# Designing an antibody Fv against a Chloroflexota DUF1952 domain-containing protein

Target, a DUF1952 domain-containing protein from Chloroflexota: MFERIVRGIPLWLFREYIEQIGAEGKDDGWLHGEGWRARLTQIEDFEIGSLRVGQVRLEFEGEADSVAGAMAALEPKLMRGGG

Starting Fv, numbered sequentially along each chain: VH: QVQLVQSGAEVKKPGSSVKVSCKASGGTSYADGTSWVRQAPGQGLEWMGWIDTDDGTTNYAQKFQGRVIITADESSNTAYMELNSLKSEDTAVYYCAKWDIPLTYFRSSGKPKVSAIWGQGTMVTVSS VL: DIVLTQTPLSLPVSLGDQASISCRSSQSLLNSKGKNQLHWYLQKPGQSPKLLIYKASNRASGVPDRFSGSGSGTDFTLKISRVEAEDLGVYFCSQDYNGKTETFGAGTKLELK

All structures and outcomes here are computed, and none has been measured experimentally.

## Round 1

Heavy F106V is predicted to be worse than the starting design, our first baseline. In CDR-H3, F106 lies against target R4 on a strand and M71 on a helix. With valine the complex cannot be placed confidently, perhaps because so short a side chain cannot span the two.

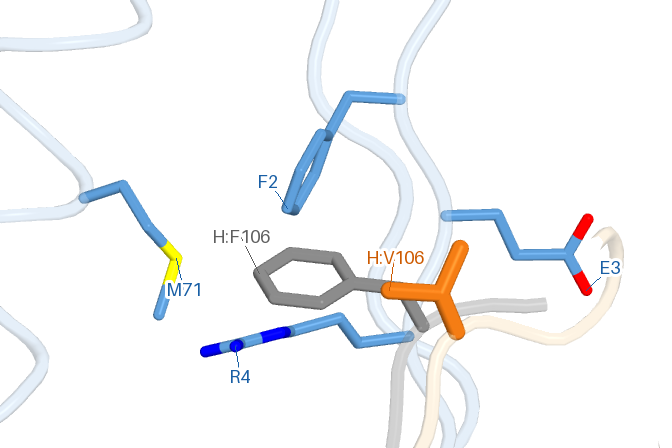
Heavy F106V near target F2, R4 and M71, with the old side chain gray, the new one orange and target residues blue. Throughout, dashed lines are the polar contacts of just the one model drawn; the text counts only contacts that most of the models share.

## Round 2

Heavy F106Y comes out as a predicted improvement and becomes the baseline. The ring stays on target R4 and now meets F2 instead of M71, while neighboring heavy Y105 picks up target R7. Taken with the valine result, this suggests the position needs a broad aromatic face.

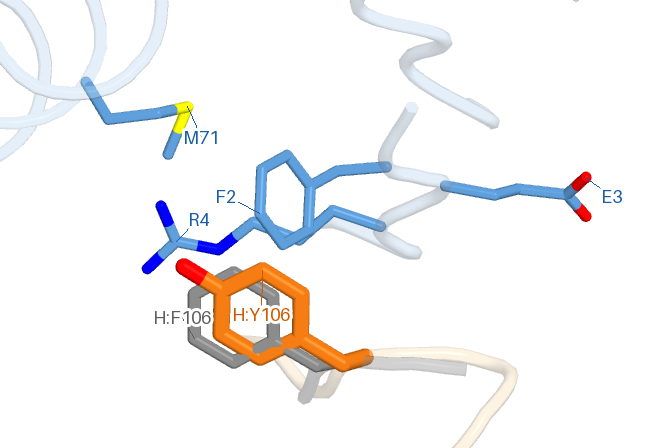
Heavy F106Y beside target F2, R4 and M71.

## Round 3

Heavy Y30H with heavy Y105N points to a large loss of predicted affinity. Y30, in CDR-H1, rests on target G8 and V53. Y105 pairs its backbone with target I5 and lays its ring over I5 and R7. Both replacements are smaller and more polar, but with no reliable pose I cannot divide the blame.

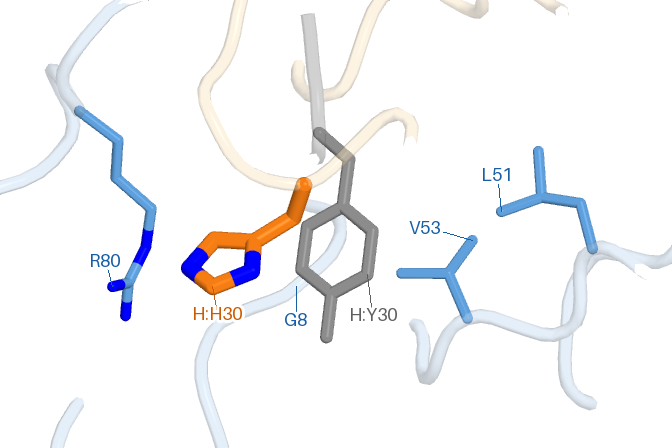
Heavy Y30H laid onto the baseline pose, near target G8, L51 and V53.

## Round 4

Predicted affinity after heavy L103F is much lower. L103 hydrogen-bonds backbone to backbone with target R7, which phenylalanine could do in principle, yet the variant has no convincing pose. The contacts do not explain the drop.

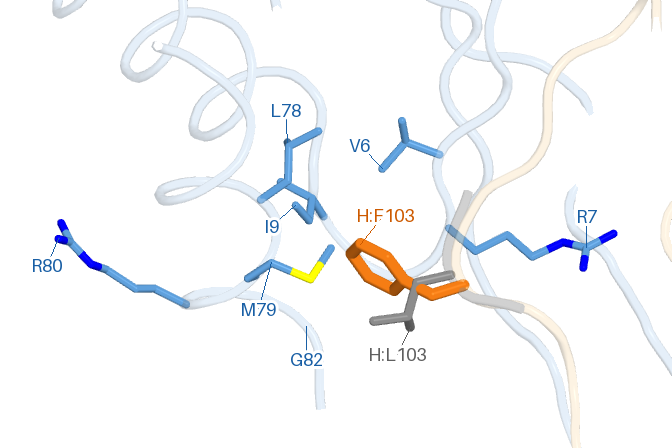
Heavy L103F near target V6, R7, I9 and L78.

## Round 5

Heavy D32W, W99I and R107H together are modelled as far worse than the baseline, and the pose becomes uncertain. D32 only grazes target L51, W99 covers target I48 and L51, and R107 both pairs with the backbone of target E3 and forms a salt bridge to it. Added bulk, a lost ring and a weakened charge could each contribute.

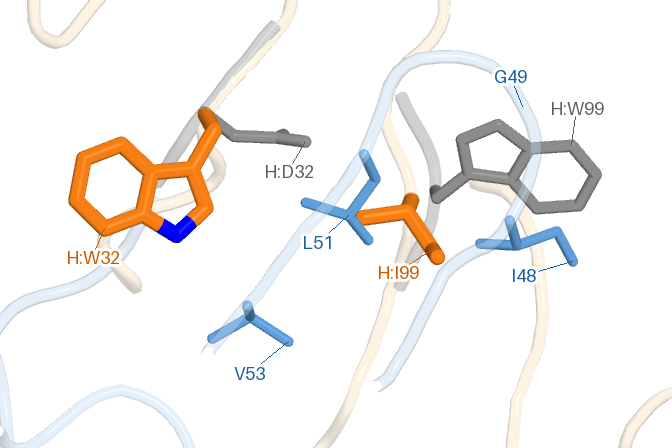
Heavy D32W and W99I laid onto the baseline pose, near target I48, G49 and L51.

## Round 6

Heavy P102Y, heavy L103V and light K33I amount to a major predicted setback. P102 and L103 hold target R7 through their backbones, while K33, in CDR-L1, forms salt bridges with target E44 and E47. No dependable pose emerges. Removing the proline may loosen the loop, and isoleucine cannot pair with glutamates, but neither effect is isolated.

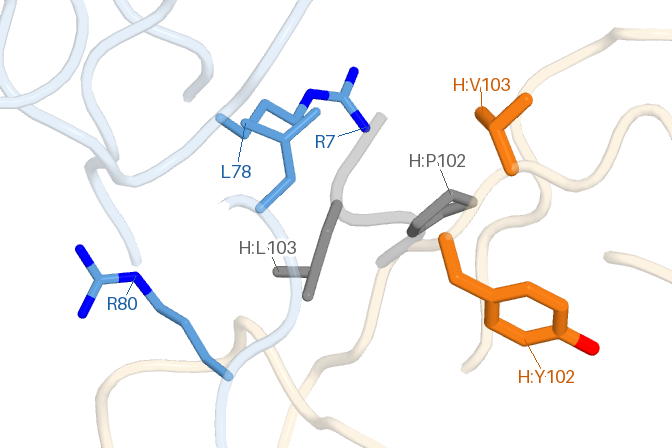
Heavy L103V and P102Y laid onto the baseline pose, near target R7, L78 and R80.

## Round 7

Heavy R107K signals a possible gain in predicted affinity and is carried forward. Like arginine, lysine makes backbone bonds, packing and a salt bridge with target E3, and sits near the like charge of target R57. The unchanged contacts leave the gain unexplained.

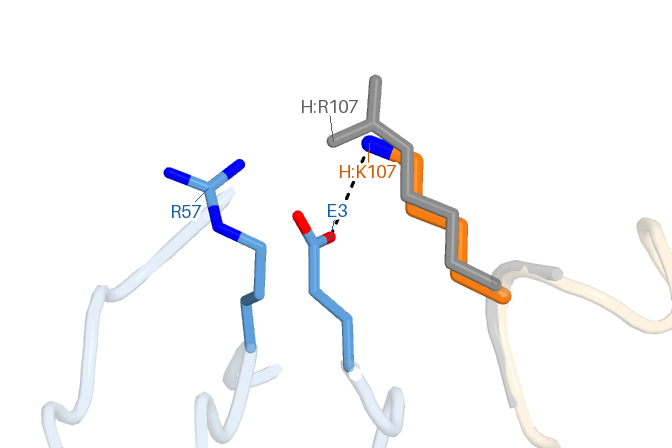
Heavy R107K with target E3 and R57.

## Round 8

With heavy T104S and P112D, computed affinity is higher, and both join the baseline. Serine keeps the hydrogen bond to target R4 and the packing on R4 and V6, but gives up a bond to the I5 backbone. P112 only brushes target R7, whereas aspartate forms a salt bridge with it. That is a plausible source of the gain, though the changes arrive together.

Elsewhere, heavy I101 reaches target R7, light Q37 the target E47 backbone, and light K55 target F46. Heavy W99, light K33 and light G99 let go of target L51, E44 and S50, respectively.

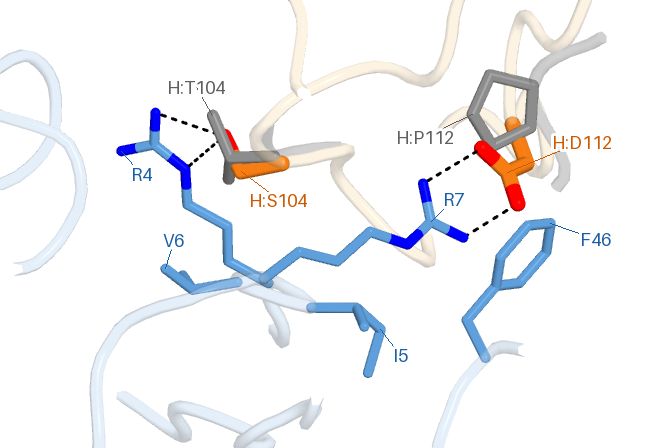
Heavy T104S and P112D with target R4, I5, V6 and R7.

## Round 9

Heavy Y105D with light K33M is predicted to be far worse than the baseline. Aspartate keeps the backbone pairing with target I5 but trades the ring's packing on I5 and R7 for a salt bridge to R7. Methionine replaces the salt bridge to target E47 with packing on E47 and R52. CDR-L1 makes other contacts with E47, while heavy I101 loses target R7 and light K55 loses target F46. The new contacts apparently cannot repay the lost ring, the lost positive charge, or both.

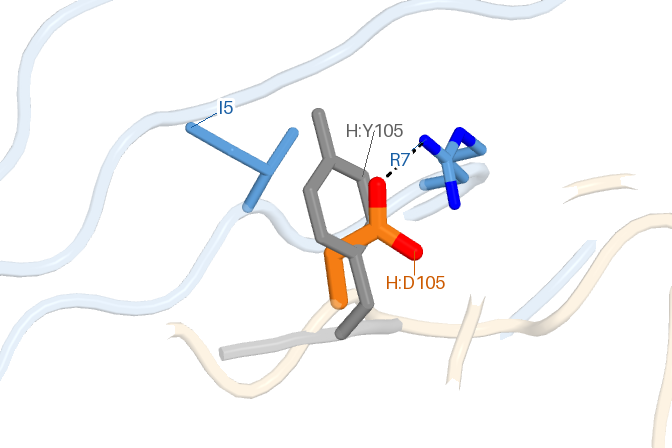
Heavy Y105D with target I5 and R7.

## Round 10

Heavy Y30L, heavy L103F and light Q37R make a predicted improvement, and all three are kept. L30 gives up the tyrosine's packing on target L51 and V53. F103 retains the backbone bond to target R7 and settles against V6, I9, L78 and G82, a largely nonpolar patch between strand and helix. R37 trades glutamine's bond to the target E47 backbone for packing and a salt bridge with E47, plus a bond to the G49 backbone.

L103F alone fared very poorly in round 4. Its effect therefore seems to depend on the surrounding sequence, and I would not credit it alone.

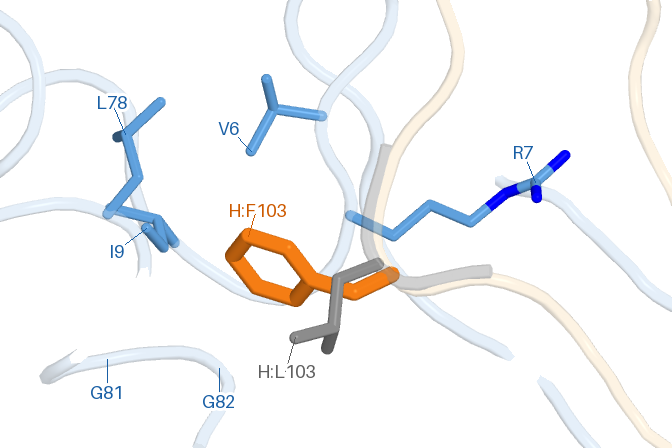
Heavy L103F with target V6, I9, L78 and G82.

## Round 11

Heavy I101T suggests a steep loss of predicted affinity. Isoleucine, in CDR-H3, packs against target R7, F46 and L51, whereas threonine reaches only F46. A smaller, polar side chain probably leaves this greasy spot underfilled.

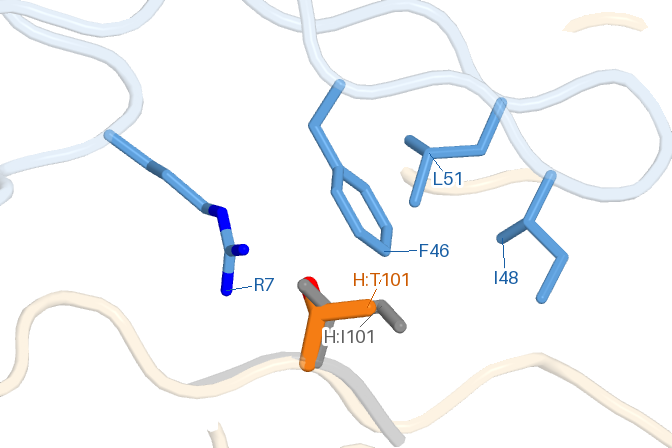
Heavy I101T among target R7, F46, I48 and L51.

## Round 12

Modelled affinity following heavy S104M is lower. Methionine still touches target R4 and V6 and extends to L78, but loses the hydrogen bond to R4. Heavy Y106 also loses a contact it has in this baseline with target M71. A small hydroxyl residue seems to suit the position better than extra bulk.

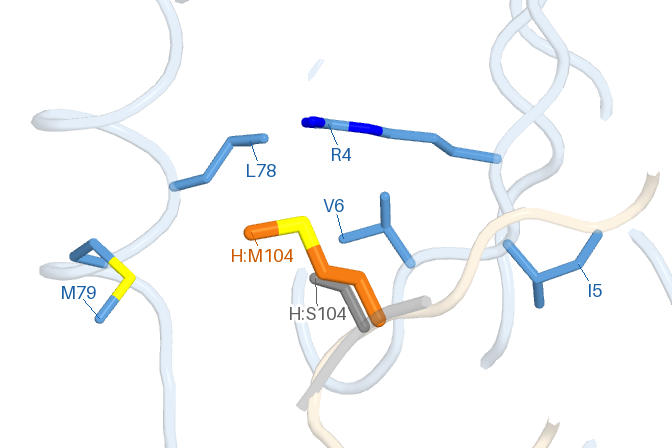
Heavy S104M with target R4, V6 and L78.

## Round 13

Heavy T34I is predicted to be about equivalent to the baseline and is not kept. Neither side chain at this CDR-H1 position steadily touches the target. Heavy W99 gains target G49, heavy F103 gains target M79 and light K55 loses target I48, with little apparent net effect.

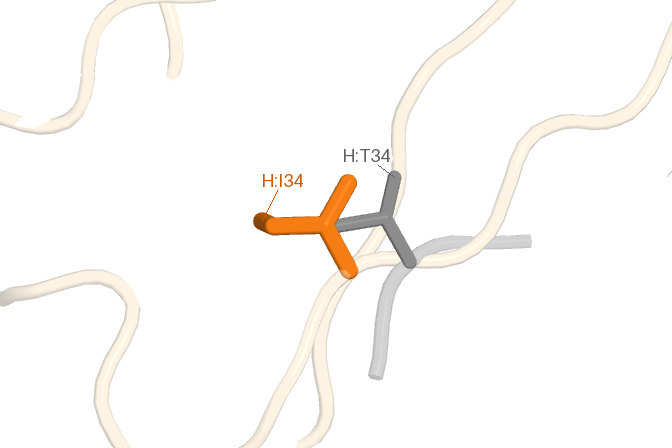
Heavy T34I, with no target residue close enough to draw.

## Round 14

Heavy D112N with light G99I is a predicted setback. The salt bridge to target R7 becomes a neutral hydrogen bond. In CDR-L3, glycine barely meets target G49 and S50, while isoleucine packs on S50. Heavy L30, Y106 and K107 gain contacts, but light R37 and H39 lose packing on target E47 and I48, and light D96 loses its bond to the target G49 backbone. Either the missing charge or crowding at this loop could be responsible.

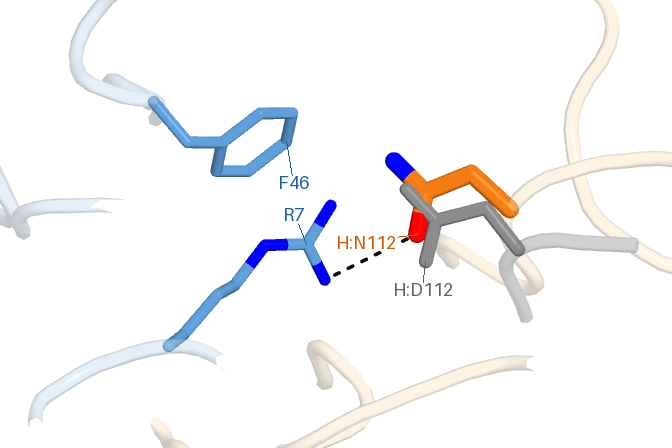
Heavy D112N with target R7 and F46.

## Round 15

Light G99S looks neutral for predicted affinity, so the baseline stands. Serine adds a backbone hydrogen bond to target S50, while light K33 loses its packing on target E47. A small side chain appears to be tolerated here without helping.

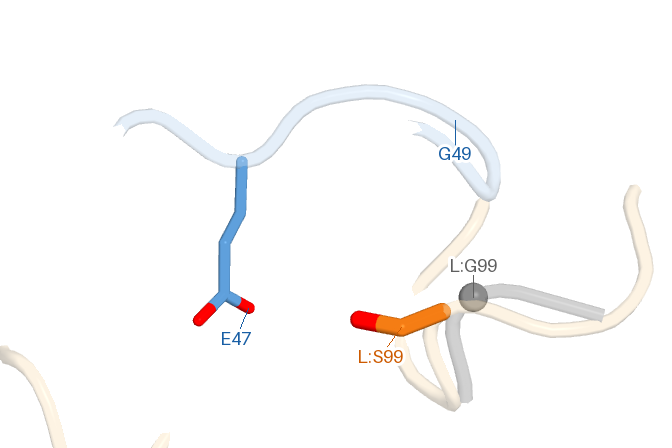
Light G99S near target E47 and G49.

## Round 16

Computed affinity with heavy T34I and A116E is much lower, and the pose is no longer trustworthy. Neither original residue steadily contacts the target. Since T34I alone was neutral, suspicion falls on A116E or the combination. A glutamate at the base of CDR-H3 might disturb the loop, but the contacts cannot tell us.

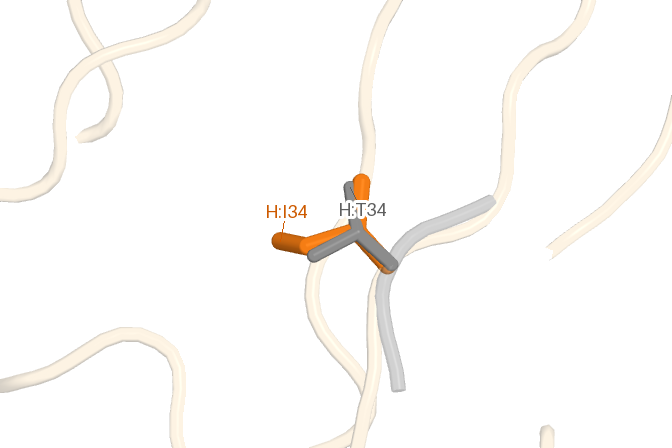
Heavy T34I laid onto the baseline pose, with no target residue close enough to draw.

## The design and what the target wants

The best design is the one from round 10, carrying heavy Y30L, L103F, T104S, F106Y, R107K and P112D, plus light Q37R. It is predicted to be far better than the start, with a confidently modelled interface.

Final sequence: VH: QVQLVQSGAEVKKPGSSVKVSCKASGGTSLADGTSWVRQAPGQGLEWMGWIDTDDGTTNYAQKFQGRVIITADESSNTAYMELNSLKSEDTAVYYCAKWDIPFSYYKSSGKDKVSAIWGQGTMVTVSS VL: DIVLTQTPLSLPVSLGDQASISCRSSQSLLNSKGKNRLHWYLQKPGQSPKLLIYKASNRASGVPDRFSGSGSGTDFTLKISRVEAEDLGVYFCSQDYNGKTETFGAGTKLELK

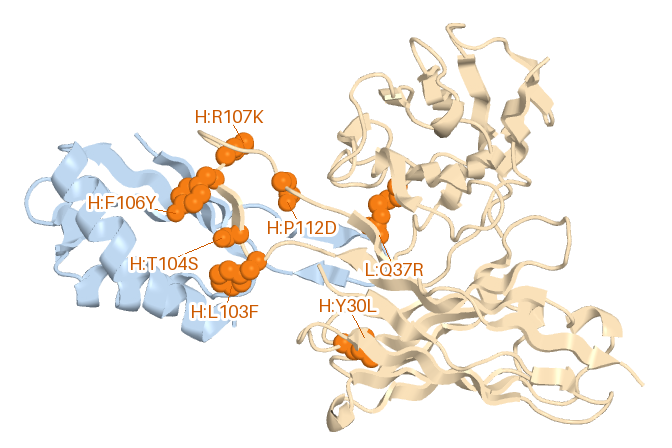
The final complex, with the target pale blue, the binder pale orange and side chains that differ from the start as orange spheres.

The predictions favor a CDR-H3 that runs along the target's first strand, pairing heavy 103, 105 and 107 backbone to backbone with target R7, I5 and E3. Along that loop they favor isoleucine at heavy 101, a small hydroxyl residue at 104, tyrosine at 106 and lysine at 107. The best design also has tyrosine at heavy 105, aspartate at 112 facing target R7, and phenylalanine at 103 against target V6, I9 and L78, although the evidence for these comes from combined changes.

The second foothold is the target stretch from E44 to S50. Here the favored design sets positive light K33, K35 and R37 against target E44 and E47, surrounds target I48 with heavy W99 and light H39 and Y54, and holds the target G49 backbone with light R37 and D96.

The predictions argue against shrinking heavy 101 or 106 and against methionine at heavy 104. More tentatively, they disfavor replacing the heavy Y105 ring, removing charge from light 33 or heavy 112, and placing an acid at heavy 116.